# Mutating a minibinder against an IS200-like transposase domain

The target is a transposase IS200-like domain-containing protein from Cyanophyceae.

Target sequence: MPRLPRNLPSNCTFHITVRCNNKEFNLAKRATRELLLEVIAKAKKKFEFKLYGLCIMRNHVHYLLGSENPEELPKLMHWLNWYSAMVLNQFLHRTGHFWEQRYFSEAISNSDRDRILKTLRYIHANPKAAGFTYAFSNYGSYAQLTDDGLTEWHPAFLELATTLYQSG

Starting minibinder, 84 residues: MKDPLSYFLLKLAGDIIFDVNPKRRKLALDFIEALEKGDKKSYEIARKMAKQEGISEKDQEKIIKLLKENPKQAKKYFKFIKKL

Here is the predicted structure of the unmutated complex.
Amino acid sequence: MPRLPRNLPSNCTFHITVRCNNKEFNLAKRATRELLLEVIAKAKKKFEFKLYGLCIMRNHVHYLLGSENPEELPKLMHWLNWYSAMVLNQFLHRTGHFWEQRYFSEAISNSDRDRILKTLRYIHANPKAAGFTYAFSNYGSYAQLTDDGLTEWHPAFLELATTLYQSG
Amino acid sequence: MKDPLSYFLLKLAGDIIFDVNPKRRKLALDFIEALEKGDKKSYEIARKMAKQEGISEKDQEKIIKLLKENPKQAKKYFKFIKKL
């Protein structure tokens, strides 16, 4: 699915990948990734959603998203891609489309704990494959159990702490 | 963060799942291997891991006690974590 459909399934987490247009590395400068983080922070104030996973690469971004009102997620992604493109194009003195018009999306059932955890692992493996540090991801939030003020842990991850206590 | 035991379990799971720090991941895997074999070294490794995270000696002892009191559950839990 190149973008989120209007009739999204309930009780799902969504893995979304958005790519720079024309296979360009328009997020290669640290300042562009910092600007994108600021736009994401603005989105958190504007829309109600959970950001479980985030990884900003030089030419694409991974989001792992949830919402109690999943029909709001297409509105979020439309605004986020529109506003970030405007800000980033201005910073880079670019014209035209910043992002590819279609983005990848995948719905994962919230009950599929294994798939959610493997997707989180996959998202956070991307910086290694590209030769980046993990500086522009919530990898540190999971690996060091720290609060970055922007993202939160998926319940599938939190449930790992309770399994040993409650094997009744 | 939750109580020290929850912190310890999540940190260990994260070390294995996300592979941020290869030395920490190897230590976590060594812990699991020792635990599966019933080797007392597992408790020494668990204490080392907890100490690295700043967990008090009092809470380190609580962690060790839980592992000792729930050996079948601990093996099952960490076998699952290892497969991720």
């Amino acid at each position: 699915m190149p973008r989120l459909p209007r009739n999204l399934p309930s009780n799902c987490t969504f893995h979304i990948t958005v790519r720079c247009n024309n296979k360009e590395f328009n997020l290669a400068k640290r300042a562009t990734r910092e600007l994108l983080l600021e736009v994401i922070a603005k989105a958190k104030k504007k829309f109600e959603f959970k950001l479980y996973g985030l990884c900003i690469m030089r030419n694409h971004v991974h989001y792992l998203l949830g919402s109690e009102n999943p029909e709001e997620l297409p509105k979020l992604m439309h605004w986020l891609n529109w506003y970030s493109a405007m800000v980033l194009n201005q910073f880079l003195h670019r014209t035209g489309h910043f992002w590819e018009q279609r983005y990848f999306s995948e719905a994962i059932s919230n009950s599929d704990r294994d798939r959610i955890l493997k997707t989180l692992r996959y998202i956070h493996a991307n910086p290694k494959a590209a030769g980046f540090t993990y500086a522009f991801s919530n990898y540190g939030s999971y690996a060091q159990l720290t609060d970055d003020g922007l993202t939160e842990w998926h319940p599938a991850f939190l449930e790992l702490a309770t399994t040993l206590y409650q094997s009744g | 963060m939750k109580d020290p035991l929850s912190y310890f379990l999540l940190k260990l799971a994260g070390d294995i799942i996300f592979d941020v720090n290869p030395k920490r991941r190897k230590l976590a895997l060594d812990f699991i291997e020792a635990l599966e074999k019933g080797d007392k070294k597992s408790y020494e490794i668990a204490r080392k891991m907890a100490k690295q995270e700043g967990i008090s000696e009092k809470d380190q002892e609580k962690i060790i006690k839980l592992l000792k009191e729930n050996p079948k559950q601990a093996k099952k839990y960490f076998k699952f974590i290892k497969k991720l």

The site is mostly helical. Binder helix 1 lays Leu9 and Leu10 across a nonpolar patch formed by target Leu145, Phe157, Leu158, Ala161 and Leu164, and sets Phe18 among target Leu120, Arg121, Tyr139 and Tyr142. Binder helix 5 and the tail beyond it run from target Leu164 past Leu160 to Leu117.

Nothing here has been assayed: all structures and all effects on binding are a model's predictions. Each design mutates the incumbent, the best binder so far, and is compared with it.

## Helices 2 and 3

Design Arg25Phe — predicted effect: neutral for binding. In binder helix 2, Arg25 sits near the like charge of target Arg121, whereas Phe25 makes no lasting contact. Binder Val20 also loses its backbone hydrogen bond to target Tyr139, which may offset any relief from repulsion. The starting design stays.

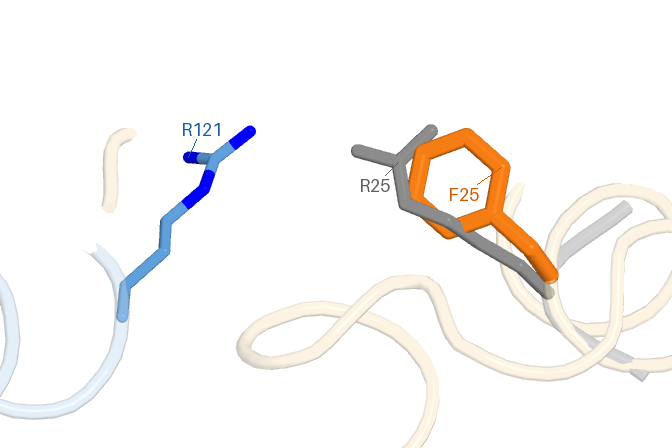
Arg25Phe is shown near target Arg121, with the old side chain in gray, the new one in orange and the target in blue. Each close-up shows one of several predicted models, with close polar atoms joined by dashes; the description keeps to bonds found in a majority of the models.

Glu53Gln appears inconsequential for predicted binding. Neither the acid nor the amide at this helix 3 position holds a target contact here. Binder Val20 gains packing against target Tyr134 but loses its bond to Tyr139, and binder Leu66 leaves target Leu164. The mutation is not kept.

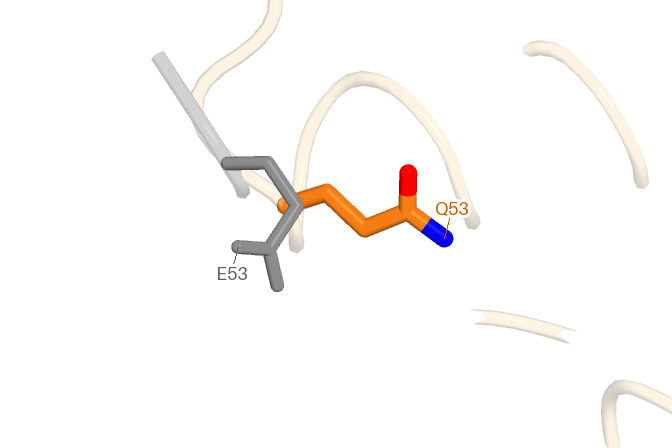
Glu53Gln is shown with no target residue near enough to draw.

## Helix 1 and the loop after it

With Leu10Ser + Phe18Tyr + Asp19Gly, the binder is expected to bind far less tightly. The model cannot place it reliably, so only the old contacts offer clues. Serine is too small and polar to replace Leu10 on the nonpolar patch, tyrosine adds a hydroxyl to a closely surrounded ring, and glycine cannot keep Asp19's salt bridge to target Lys128. Any of these could be responsible, and all are dropped.

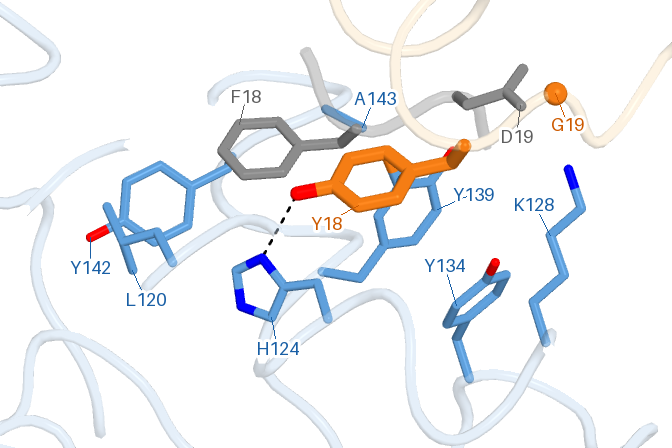
Phe18Tyr and Asp19Gly are shown with target residues including His124, Lys128, Tyr139 and Tyr142.

The Leu9Phe + Lys11Ile + Phe18Tyr variant is predicted to bind less avidly than the incumbent. Its bound arrangement is uncertain. In the incumbent, Leu9 rests on target Ala161 and Leu164, and Lys11 lies along target Ala143 and Leu145. Larger rings and a branched side chain may disturb the fit of helix 1, but their effects cannot be separated. The starting design remains.

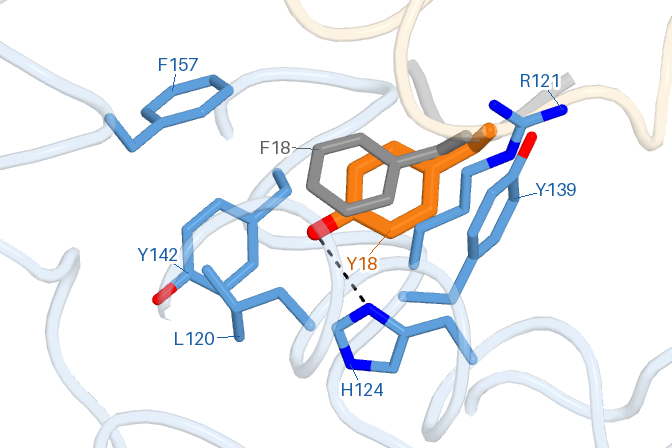
Phe18Tyr is shown among target Leu120, Arg121, His124, Tyr139, Tyr142 and Phe157.

## The face formed by helices 1 and 5

The Ile16Val + Tyr77Leu variant's computed affinity increases. In helix 5, Leu77 keeps the packing against target Leu160 and Thr163 while giving up tyrosine's hydrogen bond to the Leu160 backbone, so that bond seems dispensable. Binder position 16 has no stable target contact before or after, though neighboring Ile17 now packs against target Arg121. Binder Phe18 and Phe80 lose contact with target Phe157 and Arg113, respectively. Neither mutation can be credited alone, and both enter the new incumbent.

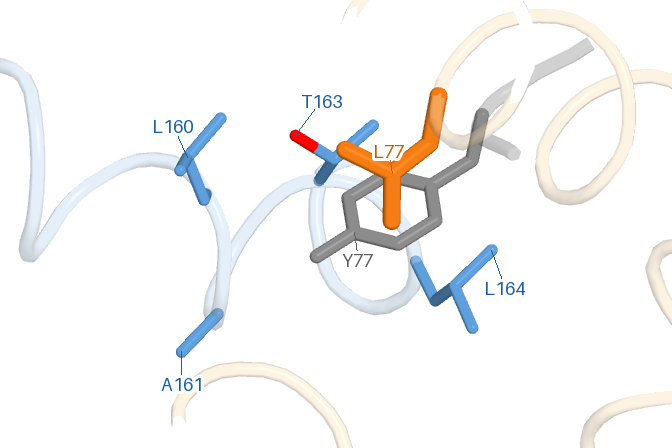
Tyr77Leu is shown beside target Leu160, Ala161, Thr163 and Leu164.

Design Phe18Gly + Leu77Phe — predicted effect: strongly unfavorable for binding. No dependable complex emerges. Glycine removes the ring that lies against target Leu120, Arg121, Tyr139 and Tyr142, and it also tends to loosen helices. That is a plausible cause, although the larger side chain at binder position 77 is not tested separately. The pair is discarded.

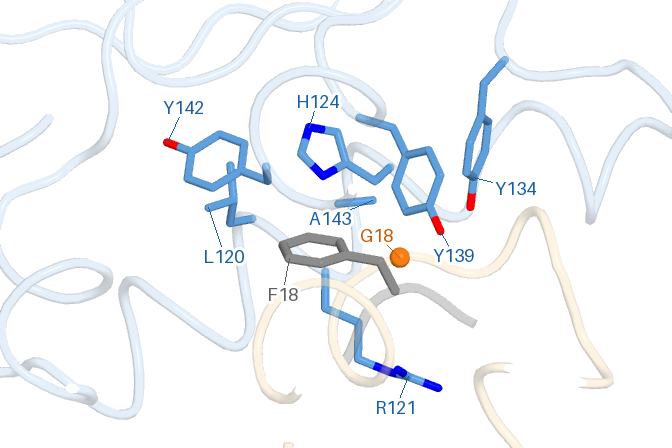
Phe18Gly is shown with target residues including Leu120, Arg121, Tyr139 and Tyr142.

Lys11Leu appears detrimental to modelled binding. In this incumbent, Lys11 donates a hydrogen bond to the backbone of target Ala143 and leans on Leu145. Leucine packs against target Gln144 and Leu145 but cannot make that bond. New contacts from binder Phe18 to target His124 and from binder Val20 to target Tyr134 apparently do not compensate in this background. The incumbent is unchanged.

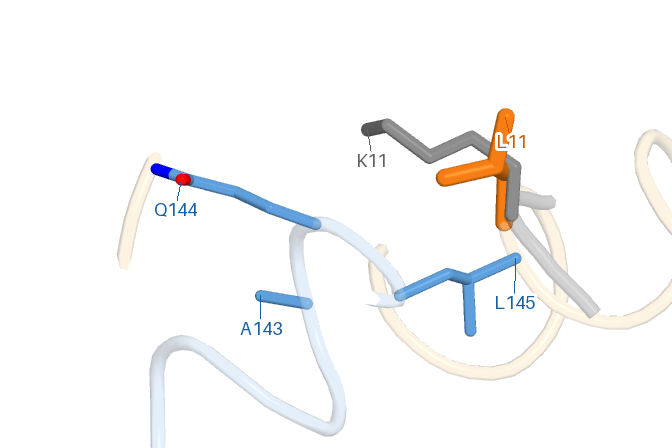
Lys11Leu is shown beside target Ala143, Gln144 and Leu145.

With Lys2Glu + Ile17Thr + Phe18His + Phe80Trp, the binder is expected to bind much less tightly. Its position on the target is unresolved. Lys2 has no regular contact to lose, but Ile17 and Phe18 both pack against target Arg121, and both become more polar. Tryptophan may also crowd the place Phe80 occupies against target Asp114, Leu117 and Leu160. No single cause is isolated, and nothing carries forward.

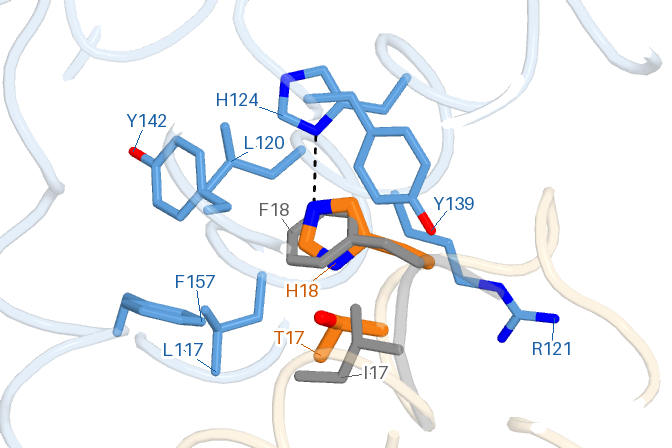
Phe18His and Ile17Thr are shown with target residues including Leu117, Leu120, Arg121 and Tyr142.

The Ala74Glu variant is predicted to bind less avidly than the incumbent. Ala74, in helix 5, only grazes target Leu164, and glutamate merely brushes Thr163 and Leu164. Contacts shift around helix 1: among other changes, binder Leu10 trades target Leu158 for Trp153, and binder Asp3 loses its hydrogen bond to target Tyr165. An unpaired charge beside a nonpolar surface may be unsettling the fit. Alanine stays.

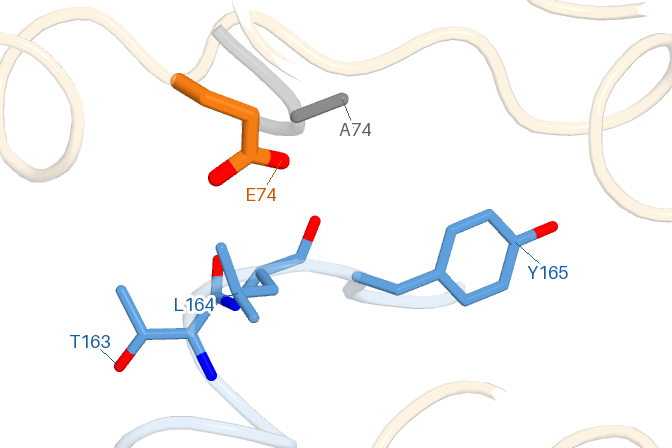
Ala74Glu is shown near target Thr163, Leu164 and Tyr165.

The Phe18Tyr + Leu84Met variant's computed affinity decreases. Tyr18 gains a hydrogen bond to target His124 but loses phenylalanine's packing against Leu120 and Arg121. At the binder's tail, Met84 reproduces leucine's contacts with target Asp114, Leu117, Lys118 and Arg121. Tyrosine is therefore the likelier cause, its new bond perhaps a poor exchange for the lost packing. Neither mutation is kept.

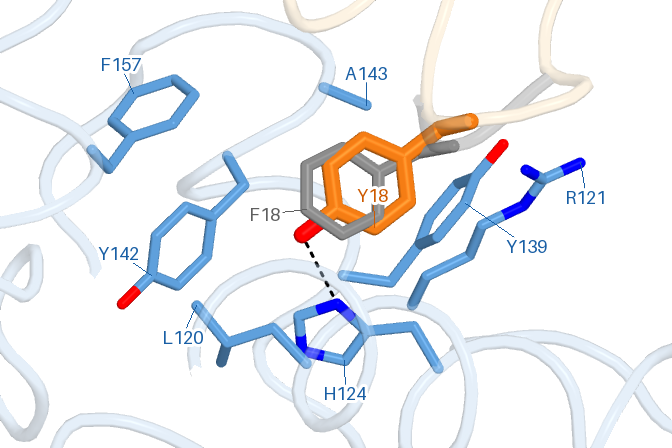
Phe18Tyr is shown with target residues including Leu120, Arg121, His124 and Ala143.

Design Phe18Ile + Asp19Phe + Val20Leu + Leu84Gln — predicted effect: strongly unfavorable for binding. The model settles on no trustworthy arrangement. Isoleucine lacks the reach and flat face of Phe18, the binder loop beside target Tyr139 gains bulk, and a polar amide replaces the leucine against target Leu117. Several contacts may fail together, and the incumbent stands.

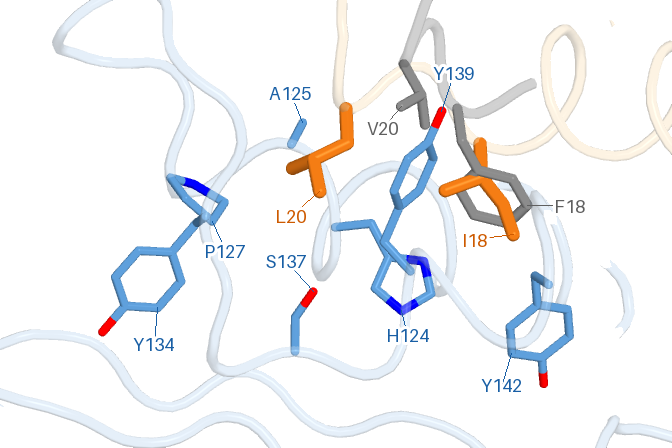
Phe18Ile and Val20Leu are shown with target residues including His124, Tyr134, Tyr139 and Tyr142.

Leu10Ile appears severely detrimental to predicted binding. This mutation alone leaves the binder without a reliable placement. Leu10 nests among target Leu145, Phe157, Leu158 and Ala161. Isoleucine is just as large and nonpolar, but it branches nearer the backbone and suits helices less well, which suggests that shape matters here as well as hydrophobicity. Leucine is retained.

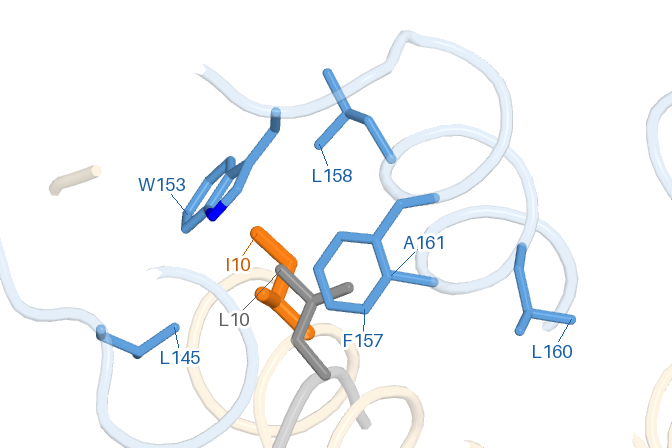
Leu10Ile is shown among target Leu145, Trp153, Phe157, Leu158, Leu160 and Ala161.

With Asp15Met + Asp19Glu + Leu77Phe, the binder is expected to bind more tightly. Asp19 only skims target Tyr139, while glutamate, one methylene longer, forms a hydrogen bond to it. Phe77 keeps the packing against target Leu160 and Thr163, and binder position 15 stays at the fringe of target Ala143. Binder Phe18 exchanges target Tyr139 for Ala143 and Phe157, and the hydrogen bond from binder Lys11 moves to the backbone of target Gln144. All three mutations enter the incumbent, with individual contributions unknown. Since Phe77 is tolerated here, glycine probably explains the earlier Phe18Gly + Leu77Phe result.

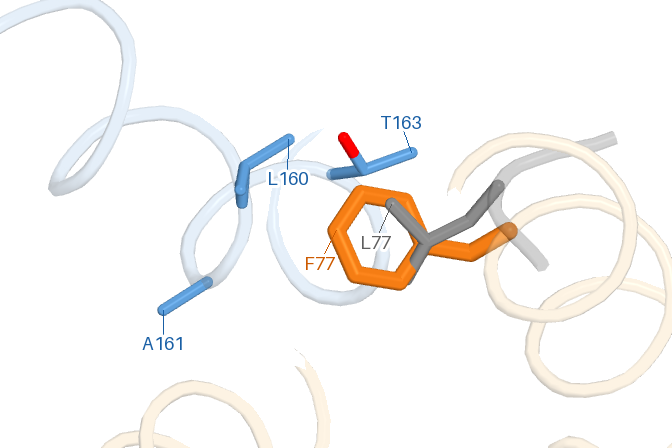
Leu77Phe is shown beside target Leu160, Ala161 and Thr163.

The Phe77Met variant is predicted to bind about as well as the incumbent. Methionine holds target Leu160 but lets go of Thr163, while binder Leu84 picks up target Lys118. A flexible nonpolar chain seems to serve about as well as a ring here. Phe77 stays.

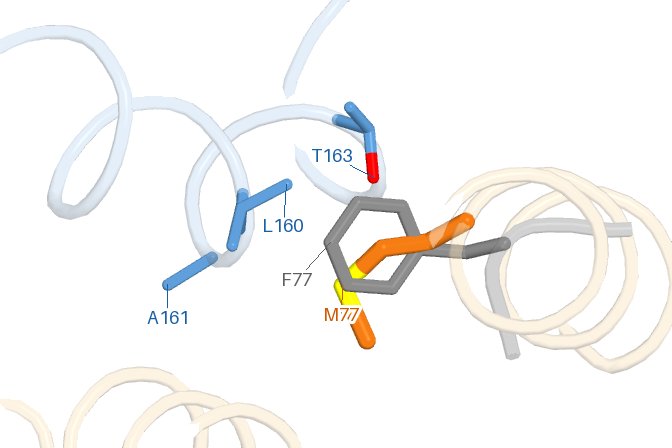
Phe77Met is shown beside target Leu160, Ala161 and Thr163.

## Around target Gln144 and Leu145

The Lys11Leu variant's computed affinity, on the present incumbent, increases greatly. Leucine keeps the contact with target Leu145 and gives up lysine's hydrogen bond to the Gln144 backbone. Farther away, binder Phe80 gains target Leu117 and binder Leu84 gains target Lys118. Pairing two leucines is chemically reasonable, yet the same mutation is unfavorable before Asp15Met + Asp19Glu + Leu77Phe. A hydrogen bond is lost both times, so the contacts do not fully explain the reversal. One possibility is that lysine is less useful once binder Asp15, a helical turn away, is gone. Leu11 joins the incumbent.

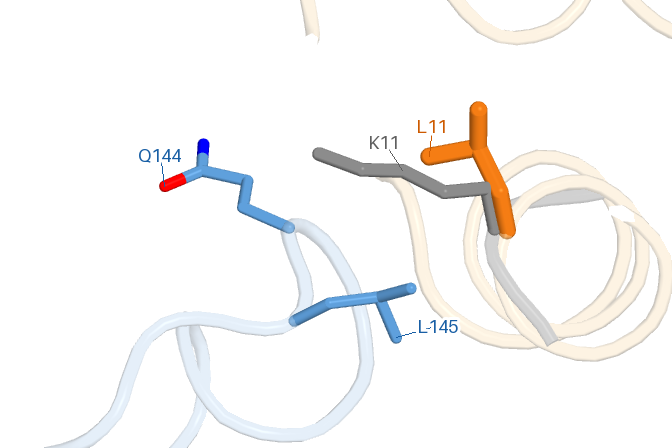
Lys11Leu is shown beside target Gln144 and Leu145.

Design Tyr7Lys + Ser42Ala + Glu53Gln + Lys79Glu — predicted effect: favorable for binding. Tyr7 packs against target Leu145, which Lys7 hardly reaches. Binder Gln53 now lies against that leucine and hydrogen-bonds to the backbone of target Gln144, as an amide donor can. Binder positions 42 and 79 make no persistent target contact. Glu53Gln is neutral in the starting design, so its new role may depend on room left by Tyr7 or on the intervening mutations. All four are kept, and none can claim the gain alone.

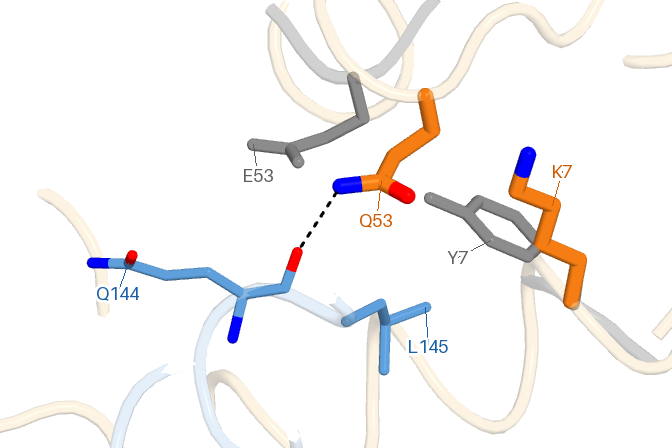
Glu53Gln and Tyr7Lys are shown beside target Gln144 and Leu145.

## The whole interface

The best design carries Tyr7Lys + Lys11Leu + Asp15Met + Ile16Val + Asp19Glu + Ser42Ala + Glu53Gln + Tyr77Phe + Lys79Glu. It is predicted to bind far better than the start, with a confidently modelled interface.

Final sequence: MKDPLSKFLLLLAGMVIFEVNPKRRKLALDFIEALEKGDKKAYEIARKMAKQQGISEKDQEKIIKLLKENPKQAKKFFEFIKKL

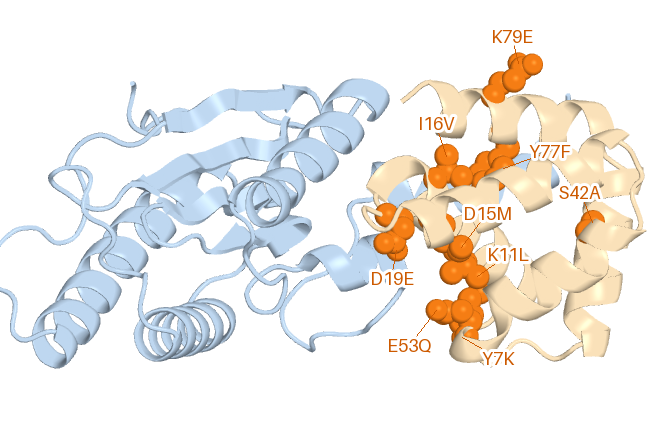
The final complex is shown with the target in pale blue, the binder in pale orange and the side chains that differ from the start as orange spheres.

The predictions favor a binder with two nonpolar anchors on helix 1: leucine at position 10, against target Leu145, Trp153, Phe157, Leu158 and Ala161, and phenylalanine at 18, against target Leu120, Arg121 and Tyr142. Binder position 77 is more permissive, covering target Leu160 with leucine, phenylalanine or methionine. Binder Phe80 and Leu84 extend the packing to target Leu117.

Around these anchors, the favored combination has Glu19 bonding to target Tyr139, Gln53 bonding to the backbone of target Gln144, and Leu11 against target Leu145. These choices depend on their background: Leu11 helps only after Met15, Glu19 and Phe77 are in place.

The predictions argue against isoleucine at binder position 10 and glutamate at 74. They also discourage replacing Phe18: every design that does so fares worse, although each carries other mutations too.